Scientist: What surface does this antibody Fv cover on its target, an ABM domain-containing protein?

The target sequence is MPFVQVVEYQTDRPDEVRRLSEEWTRDHPSPGPARVTLAEDRDKPGHFVMVAEFDSYEQAMAHSGRPETGAYAEQVRRLASGEPRYVNLEVAHQLA

The starting Fv is VH: QITLKESGPTLVKPTQTLTLTCTFSGFSLDNIGLFVSWIRQPPGKALEWLASINFNDLKLYNPSLKSRLTVTKDTSKNQVVLTMTNMDPVDTATYYCARMYGLAFDYWGQGTLVTVSS VL: DIQMTQSPSSLSTSVGDRVTITCRASQDINSYLAWYQQKPGKAPKLLIYDASTLQSGVASRFSGSGSGTDFTFTISSLQPEDVATYFCQQLLVVSSTFGQGTKLEIK

This is the structural model for those sequences.
């Protein structure tokens, strides 16, 4: 059962956010998300949305419990202008 | 200093619902990457994981017990609550809450013995 | 489910001896394994995580090794205060599974 986590936040330091995401992707090949997309809202500068796709809820739970995931998330929290918002999604339908 | 403590009834009758509260200090469930978990140990037997919950309300339950378990949190009180329905004498055990970091349990409460008998 | 099998189930040895306990996982868990000590009537204590990393404040006579499916826990020189039950736990998934334990006694 595919699972998706969305993390939303605002930042004054978008270049640092991009750098952090690139480092994360390079350093964590498995067990991690099947896909991670980091995007900036085109209508709200500095507002970022990270979409992490997992093959299952259990894999997302394991990922969230890794020390390196926590370290990444804390760095994002420090770059954010408030608490990041987490949205946890069960995939209802997917087209590709 | 990180501490966890279990509280709740020590004697429960069969079919009743058990509610246990874990009160912790020295860390916050707002810390990303942390879970608070419930684990039990029947007398003289192995540990059995029951449930885990993190800051983001991600929850996972032992599949063999999932229909009987509910875990919730109150971040403002540093509390996590376990509810287990339809208790049976085989559920007699010491119930622990523990902090999970890196999927290991680095800090444990002292445990509370729950006896289920008529 | 990932099953964890320990051996031996009990062990009696002398102060100063080297103690070795093994744990086998039913599938490859990389190095995602922890070792715990539990004294009678007490909560478990984490000794080692990620197969070989010593938890802060734990005595250096405790060590761990292994990867994949086979793991070893060692006490280099047994002390009287090391009388306890020792058990492993896989760290691969949140659905935690534990070994059945090894009871260690001094003869």
């Amino acid at each position: 059962m595919p699972f998706v986590q969305v993390v939303e936040y605002q930042t004054d330091r978008p270049d640092e956010v991009r750098r952090l995401s690139e480092e994360w992707t390079r350093d964590h090949p498995s067990p991690g998300p099947a896909r991670v997309t980091l995007a900036e809202d085109r209508d709200k500068p500095g507002h970022f949305v990270m979409v992490a796709e997992f093959d299952s809820y259990e894999q997302a739970m394991a990922h969230s419990g890794r020390p390196e995931t926590g370290a990444y998330a804390e760095q994002v929290r420090r770059l954010a202008s408030g608490e990041p918002r987490y949205v946890n999604l069960e995939v209802a339908h997917q087209l590709a | 200093q990180i501490t966890l403590k279990e509280s709740g009834p020590t004697l429960v009758k069969p079919t009743q619902t058990l509610t246990l509260t874990c009160t912790f200090s020295g860390f916050s469930l707002d810390n990303i990457g942390l879970f608070v978990s419930w684990i039990r140990q029947p007398p003289g037997k192995a540990l059995e994981w029951l449930a885990s919950i993190n800051f983001n309300d991600l929850k996972l339950y032992n599949p063999s017990l999932k229909s009987r378990l509910t875990v919730t949190k109150d971040t403002s009180k540093n509390q996590v609550v376990l509810t287990m329905t339809n208790m049976d004498p085989v559920d007699t055990a010491t119930y622990y809450c523990a902090r999970m970091y890196g999927l290991a349990f680095d800090y444990w409460g002292q445990g509370t013995l729950v006896t289920v008998s008529s | 489910d990932i099953q964890m099998t320990q051996s031996p189930s009990s062990l009696s040895t002398s102060v100063g001896d080297r103690v070795t306990i093994t744990c086998r996982a039913s599938q490859d868990i990389n190095s995602y394994l922890a070792w715990y000590q539990q004294k009678p009537g007490k909560a478990p204590k984490l000794l080692i995580y990620d197969a070989s990393t010593l938890q802060s404040g734990v005595a250096s006579r405790f060590s761990g090794s292994g990867s994949g499916t086979d793991f070893t826990f060692t006490i280099s020189s047994l002390q009287p205060e090391d009388v306890a039950t020792y058990f492993c736990q896989q760290l691969l998934v949140v659905s935690s599974t534990f070994g059945q334990g090894t009871k260690l006694e001094i003869k």

Colleague: A mostly helical patch from Tyr57 to Arg77, including the loop residue Arg66, with strand residues Tyr86 and Asn88 alongside. The structures and binding changes all come from computation, not experiment. Numbering is sequential along each chain, and antibody residues are labelled heavy or light.

Scientist: What does heavy aspartate 30 to arginine do?

Colleague: Predicted affinity is lower. The aspartate's backbone hydrogen-bonds to target Arg77. The mutant has no reliable pose, so repulsion between arginines is only a guess. The starting design remains the template, our best so far.

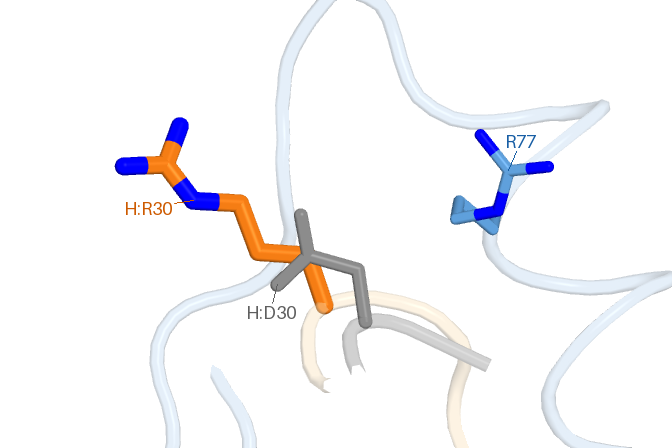
Heavy aspartate 30 to arginine near target Arg77, with the old side chain gray, the new one orange and the target blue. These views use one predicted model apiece and draw its polar contacts as dashes; the description keeps to bonds found in a majority of the models.

Scientist: And heavy asparagine 56 to serine with heavy leucine 103 to tryptophan?

Colleague: Computed binding goes down sharply. The asparagine rests against target Tyr86 and hydrogen-bonds to Asn88, while the leucine fits against target Ala62, Gly65 and Arg66. Serine may be too short or tryptophan too bulky, but the pose is uncertain and their effects are inseparable.

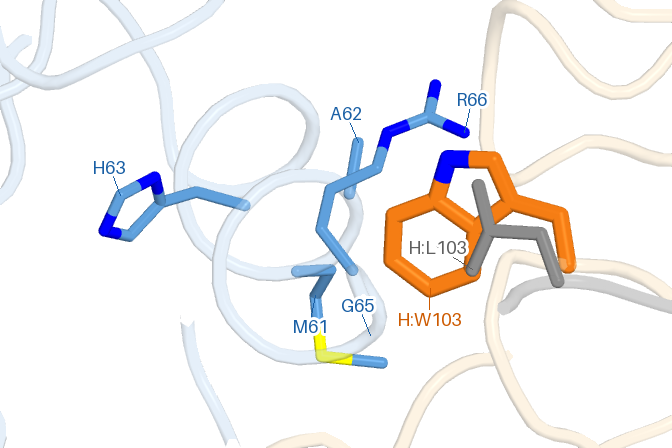
Heavy leucine 103 to tryptophan beside target Ala62, Gly65 and Arg66.

Scientist: What about heavy isoleucine 32 to glutamine?

Colleague: It is predicted to weaken binding. Isoleucine lies against target Ala73 and Arg77. The mutant cannot be placed confidently, but a polar amide probably suits alanine's methyl and arginine's hydrocarbon stem less well.

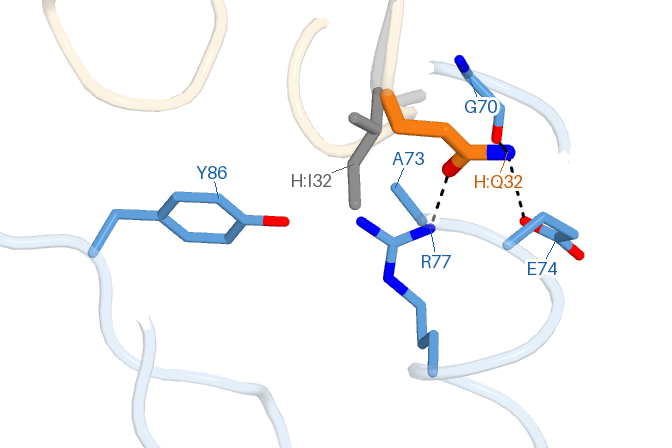
Heavy isoleucine 32 to glutamine near target Ala73 and Arg77.

Scientist: Light tyrosine 32 to aspartate?

Colleague: Predicted affinity is much lower. Tyrosine packs against target Arg66. Aspartate could in principle form a salt bridge, but no dependable pose emerges. The ring's reach and breadth may matter more than opposite charge.

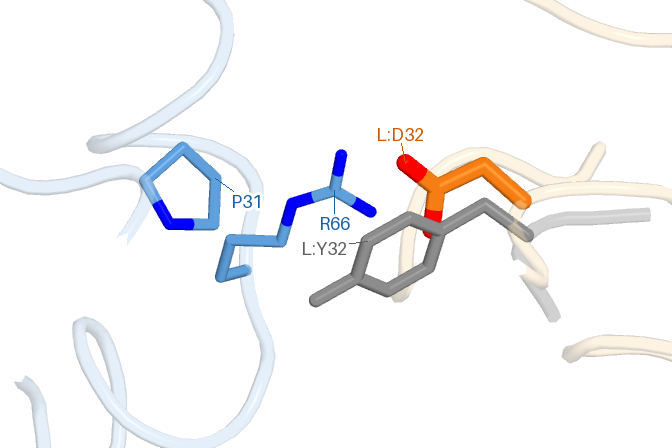
Light tyrosine 32 to aspartate with target Pro31 and Arg66.

Scientist: Heavy aspartate 30 to glutamine plus heavy asparagine 31 to tyrosine?

Colleague: Together they are predicted to impair binding severely. In the template, the aspartate bonds to target Arg77 through its backbone, and the asparagine grazes target Glu74. The pair may disturb CDR-H1, though the mutant's structure is too uncertain to tell.

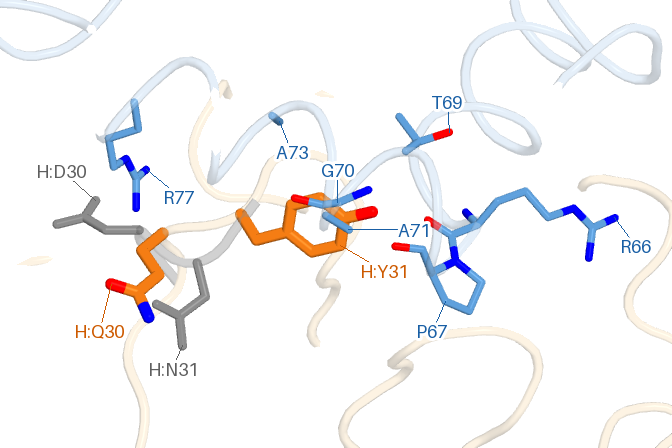
Heavy aspartate 30 to glutamine and asparagine 31 to tyrosine near target Gly70, Ala73 and Arg77.

Scientist: How does heavy lysine 59 to tyrosine fare?

Colleague: Computed binding goes up, and this mutant becomes the template. Both residues make the same backbone hydrogen bond to target Tyr57, so that contact does not explain the gain.

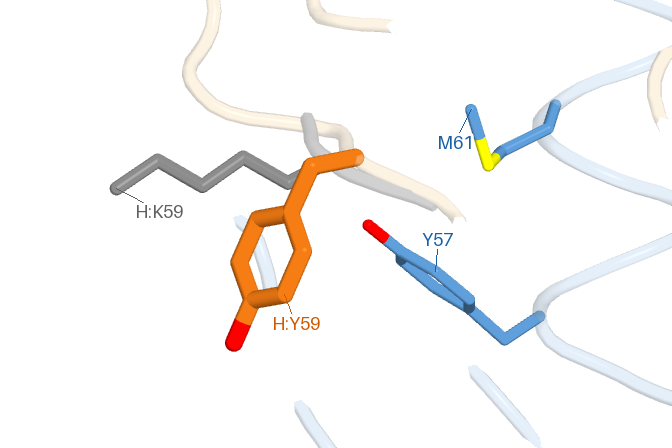
Heavy lysine 59 to tyrosine beside target Tyr57 and Met61.

Scientist: Heavy phenylalanine 35 to leucine with heavy leucine 58 to isoleucine?

Colleague: Predicted affinity is far lower. The phenylalanine covers target Met61 and Gly65, and heavy Leu58 meets target Phe3, Tyr57, Met61 and Asn88. Both replacements stay hydrophobic, suggesting a problem of shape, but the pose is unreliable and neither can be blamed alone.

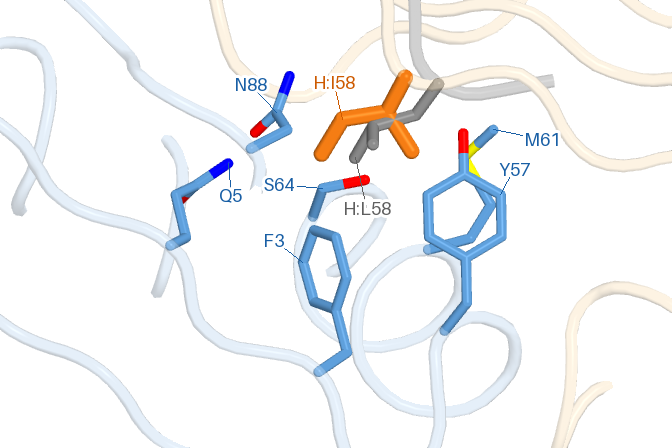
Heavy leucine 58 to isoleucine among target Phe3, Tyr57, Met61 and Asn88.

Scientist: And heavy leucine 58 to glycine?

Colleague: It is predicted to strengthen binding, and it joins the template. Leucine's packing gives way to a faint touch on target Tyr57 and Met61, and heavy Phe35 loses target Gly65. Lost contacts cannot explain a gain, but glycine might relieve crowding or let CDR-H2 turn more easily.

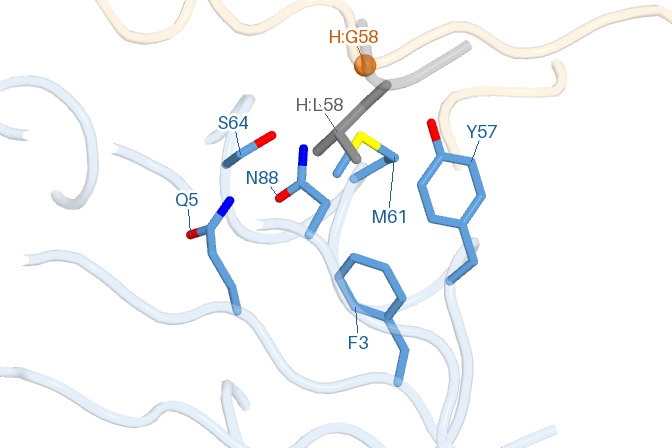
Heavy leucine 58 to glycine among target Phe3, Tyr57, Met61 and Asn88.

Scientist: What does heavy aspartate 30 to arginine do on this template?

Colleague: Computed binding goes down steeply. The template has the backbone bond to target Arg77, whereas the mutant lacks a trustworthy pose, leaving the cause unclear.

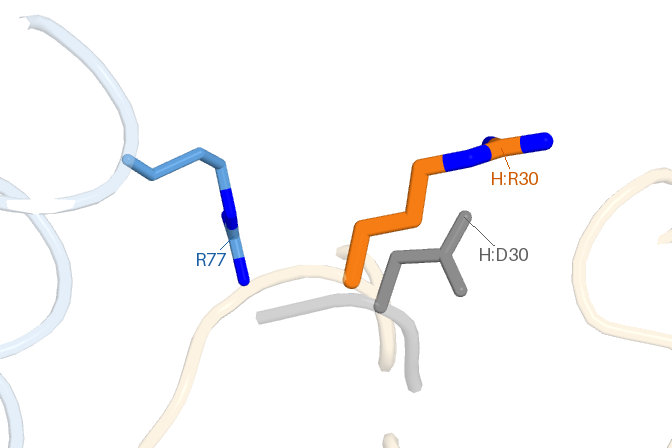
Heavy aspartate 30 to arginine beside target Arg77.

Scientist: Heavy glycine 58 to histidine?

Colleague: That is predicted to weaken binding greatly. Glycine only brushes target Tyr57 and Met61. Histidine's placement is uncertain, but since glycine also outperforms leucine, this position seems to prefer smallness or flexibility.

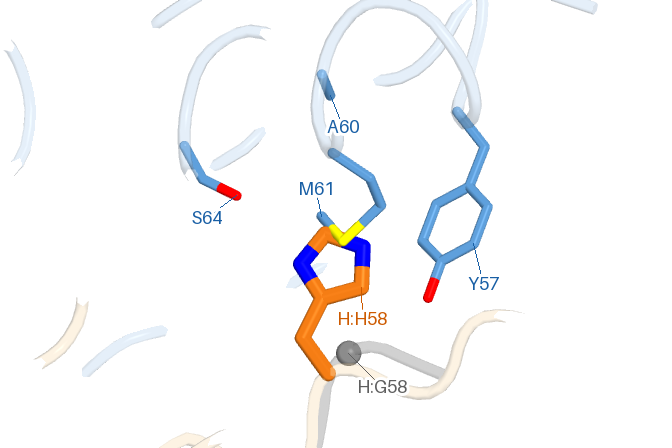
Heavy glycine 58 to histidine near target Tyr57, Met61 and Ser64.

Scientist: What about heavy glycine 33 to lysine?

Colleague: Predicted affinity is much lower. Glycine skims target Ser64 and Gly65, while lysine bonds backbone to backbone with Ser64 and meets target Gly70. Meanwhile heavy Ile32 trades target Ala73 and Arg77 for Tyr86. Accommodating a long, charged side chain may cost more than the new contacts return.

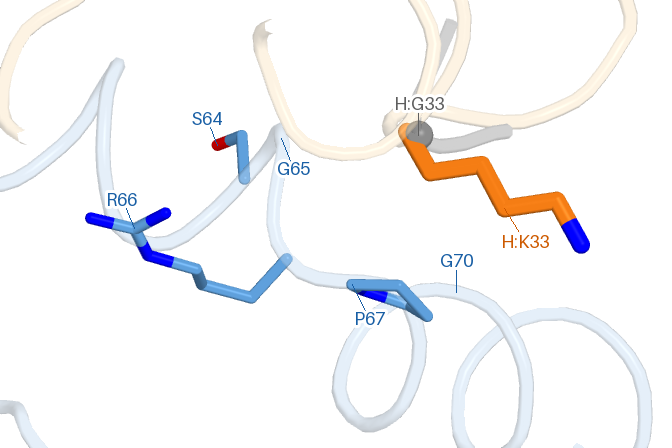
Heavy glycine 33 to lysine beside target Ser64, Gly65 and Gly70.

Scientist: Heavy isoleucine 32 to asparagine?

Colleague: It is predicted to impair binding badly. No clear pose shows what replaces the packing on target Ala73 and Arg77. Taken with glutamine, this suggests a preference for a hydrophobic side chain.

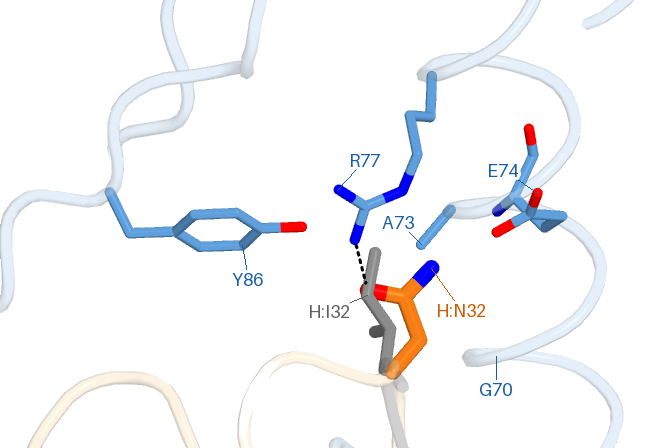
Heavy isoleucine 32 to asparagine near target Ala73 and Arg77.

Scientist: Heavy tyrosine 101 to alanine together with light tyrosine 32 to glutamine?

Colleague: Computed binding goes down. Heavy Tyr101 leans on target Pro67, whereas alanine makes no consistent contact. Light Gln32 hydrogen-bonds to target Arg66 instead of packing against it. That bond apparently cannot make up for removing both rings.

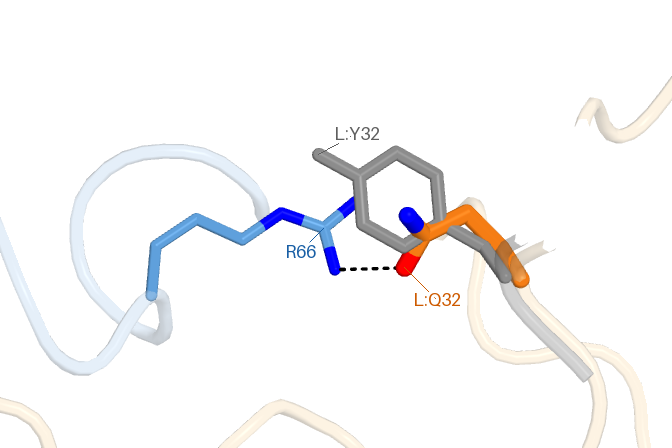
Light tyrosine 32 to glutamine with target Arg66.

Scientist: And heavy glycine 33 to asparagine?

Colleague: Predicted affinity is about the same, so the template keeps glycine. Asparagine settles against target Gly65 and Gly70, and heavy Asn31 bonds to the latter's backbone. Heavy Ile32 leaves target Ala73 and Arg77 for Ser64 and Tyr86. Lysine causes a similar shift, so its penalty more likely reflects length or charge.

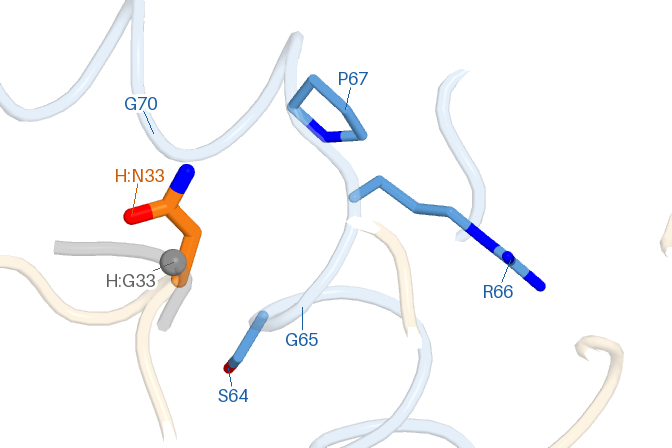
Heavy glycine 33 to asparagine beside target Ser64, Gly65 and Gly70.

Scientist: Heavy aspartate 30 to arginine with light leucine 91 to alanine?

Colleague: The pair is predicted to improve binding, and both enter the template. The backbone bonds persist, heavy Arg30 to target Arg77 and light Ala91 to target Arg66. Light Tyr32 gains a hydrogen bond to the backbone of target Ser30, perhaps because alanine leaves it room. The arginine alone is unfavorable, but without an alanine-only mutant the credit stays with the pair.

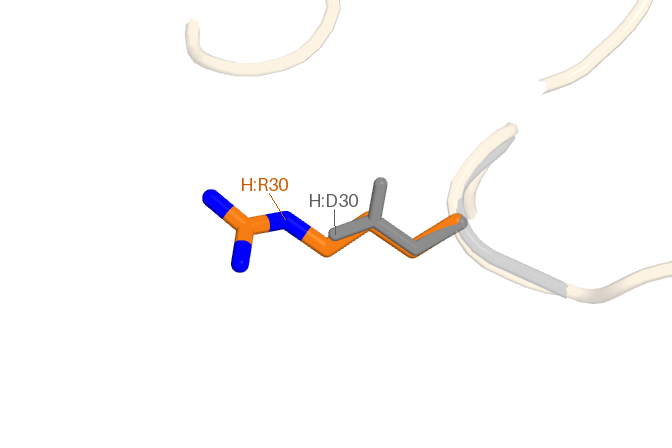
Heavy aspartate 30 to arginine, with no target residue near enough to draw.

Scientist: Heavy glycine 102 to phenylalanine?

Colleague: Computed binding goes down a long way. The ring contacts target Arg66 and Pro67, but glycine's backbone bond to target Gly65 disappears. Heavy Tyr101, heavy Leu103 and light Tyr32 lose target Pro67, Gly65 and Ser30 respectively, although heavy Ile32 gains target Glu74. The bulk probably unseats CDR-H3.

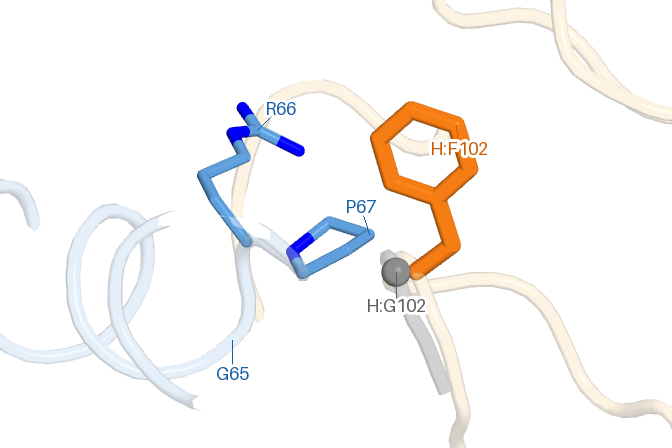
Heavy glycine 102 to phenylalanine against target Gly65, Arg66 and Pro67.

Scientist: Which design comes out best overall?

Colleague: The one carrying heavy Arg30, Gly58 and Tyr59 with light Ala91. Its predicted affinity is far higher than the starting design's, and its interface is modelled with confidence.

Its sequence is VH: QITLKESGPTLVKPTQTLTLTCTFSGFSLRNIGLFVSWIRQPPGKALEWLASINFNDGYLYNPSLKSRLTVTKDTSKNQVVLTMTNMDPVDTATYYCARMYGLAFDYWGQGTLVTVSS VL: DIQMTQSPSSLSTSVGDRVTITCRASQDINSYLAWYQQKPGKAPKLLIYDASTLQSGVASRFSGSGSGTDFTFTISSLQPEDVATYFCQQALVVSSTFGQGTKLEIK

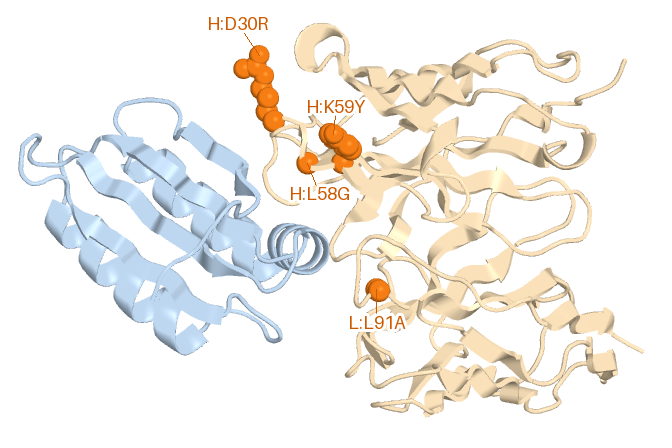
The whole complex, with the target pale blue, the binder pale orange and side chains that differ from the start as orange spheres.

Scientist: So what does this target want from a binder?

Colleague: The predictions favor a close fit around target Gly65, Arg66 and Pro67. That means glycine at heavy 102 for the backbone bond and tyrosine at light 32 against the arginine, which the backbones of light Ala91 and Leu92 also hold. Heavy Tyr101 and Leu103 pack alongside, heavy Phe35 covers target Met61, and heavy Asn56 meets target Tyr86, though their side-chain preferences rest only on double mutants.

Elsewhere they favor hydrophobic isoleucine at heavy 32, glycine at heavy 58, tyrosine at heavy 59, and glycine or asparagine at heavy 33. They disfavor bulk at heavy 58 or 102, amides at heavy 32, lysine at heavy 33, aspartate at light 32, and heavy Arg30 without light Ala91.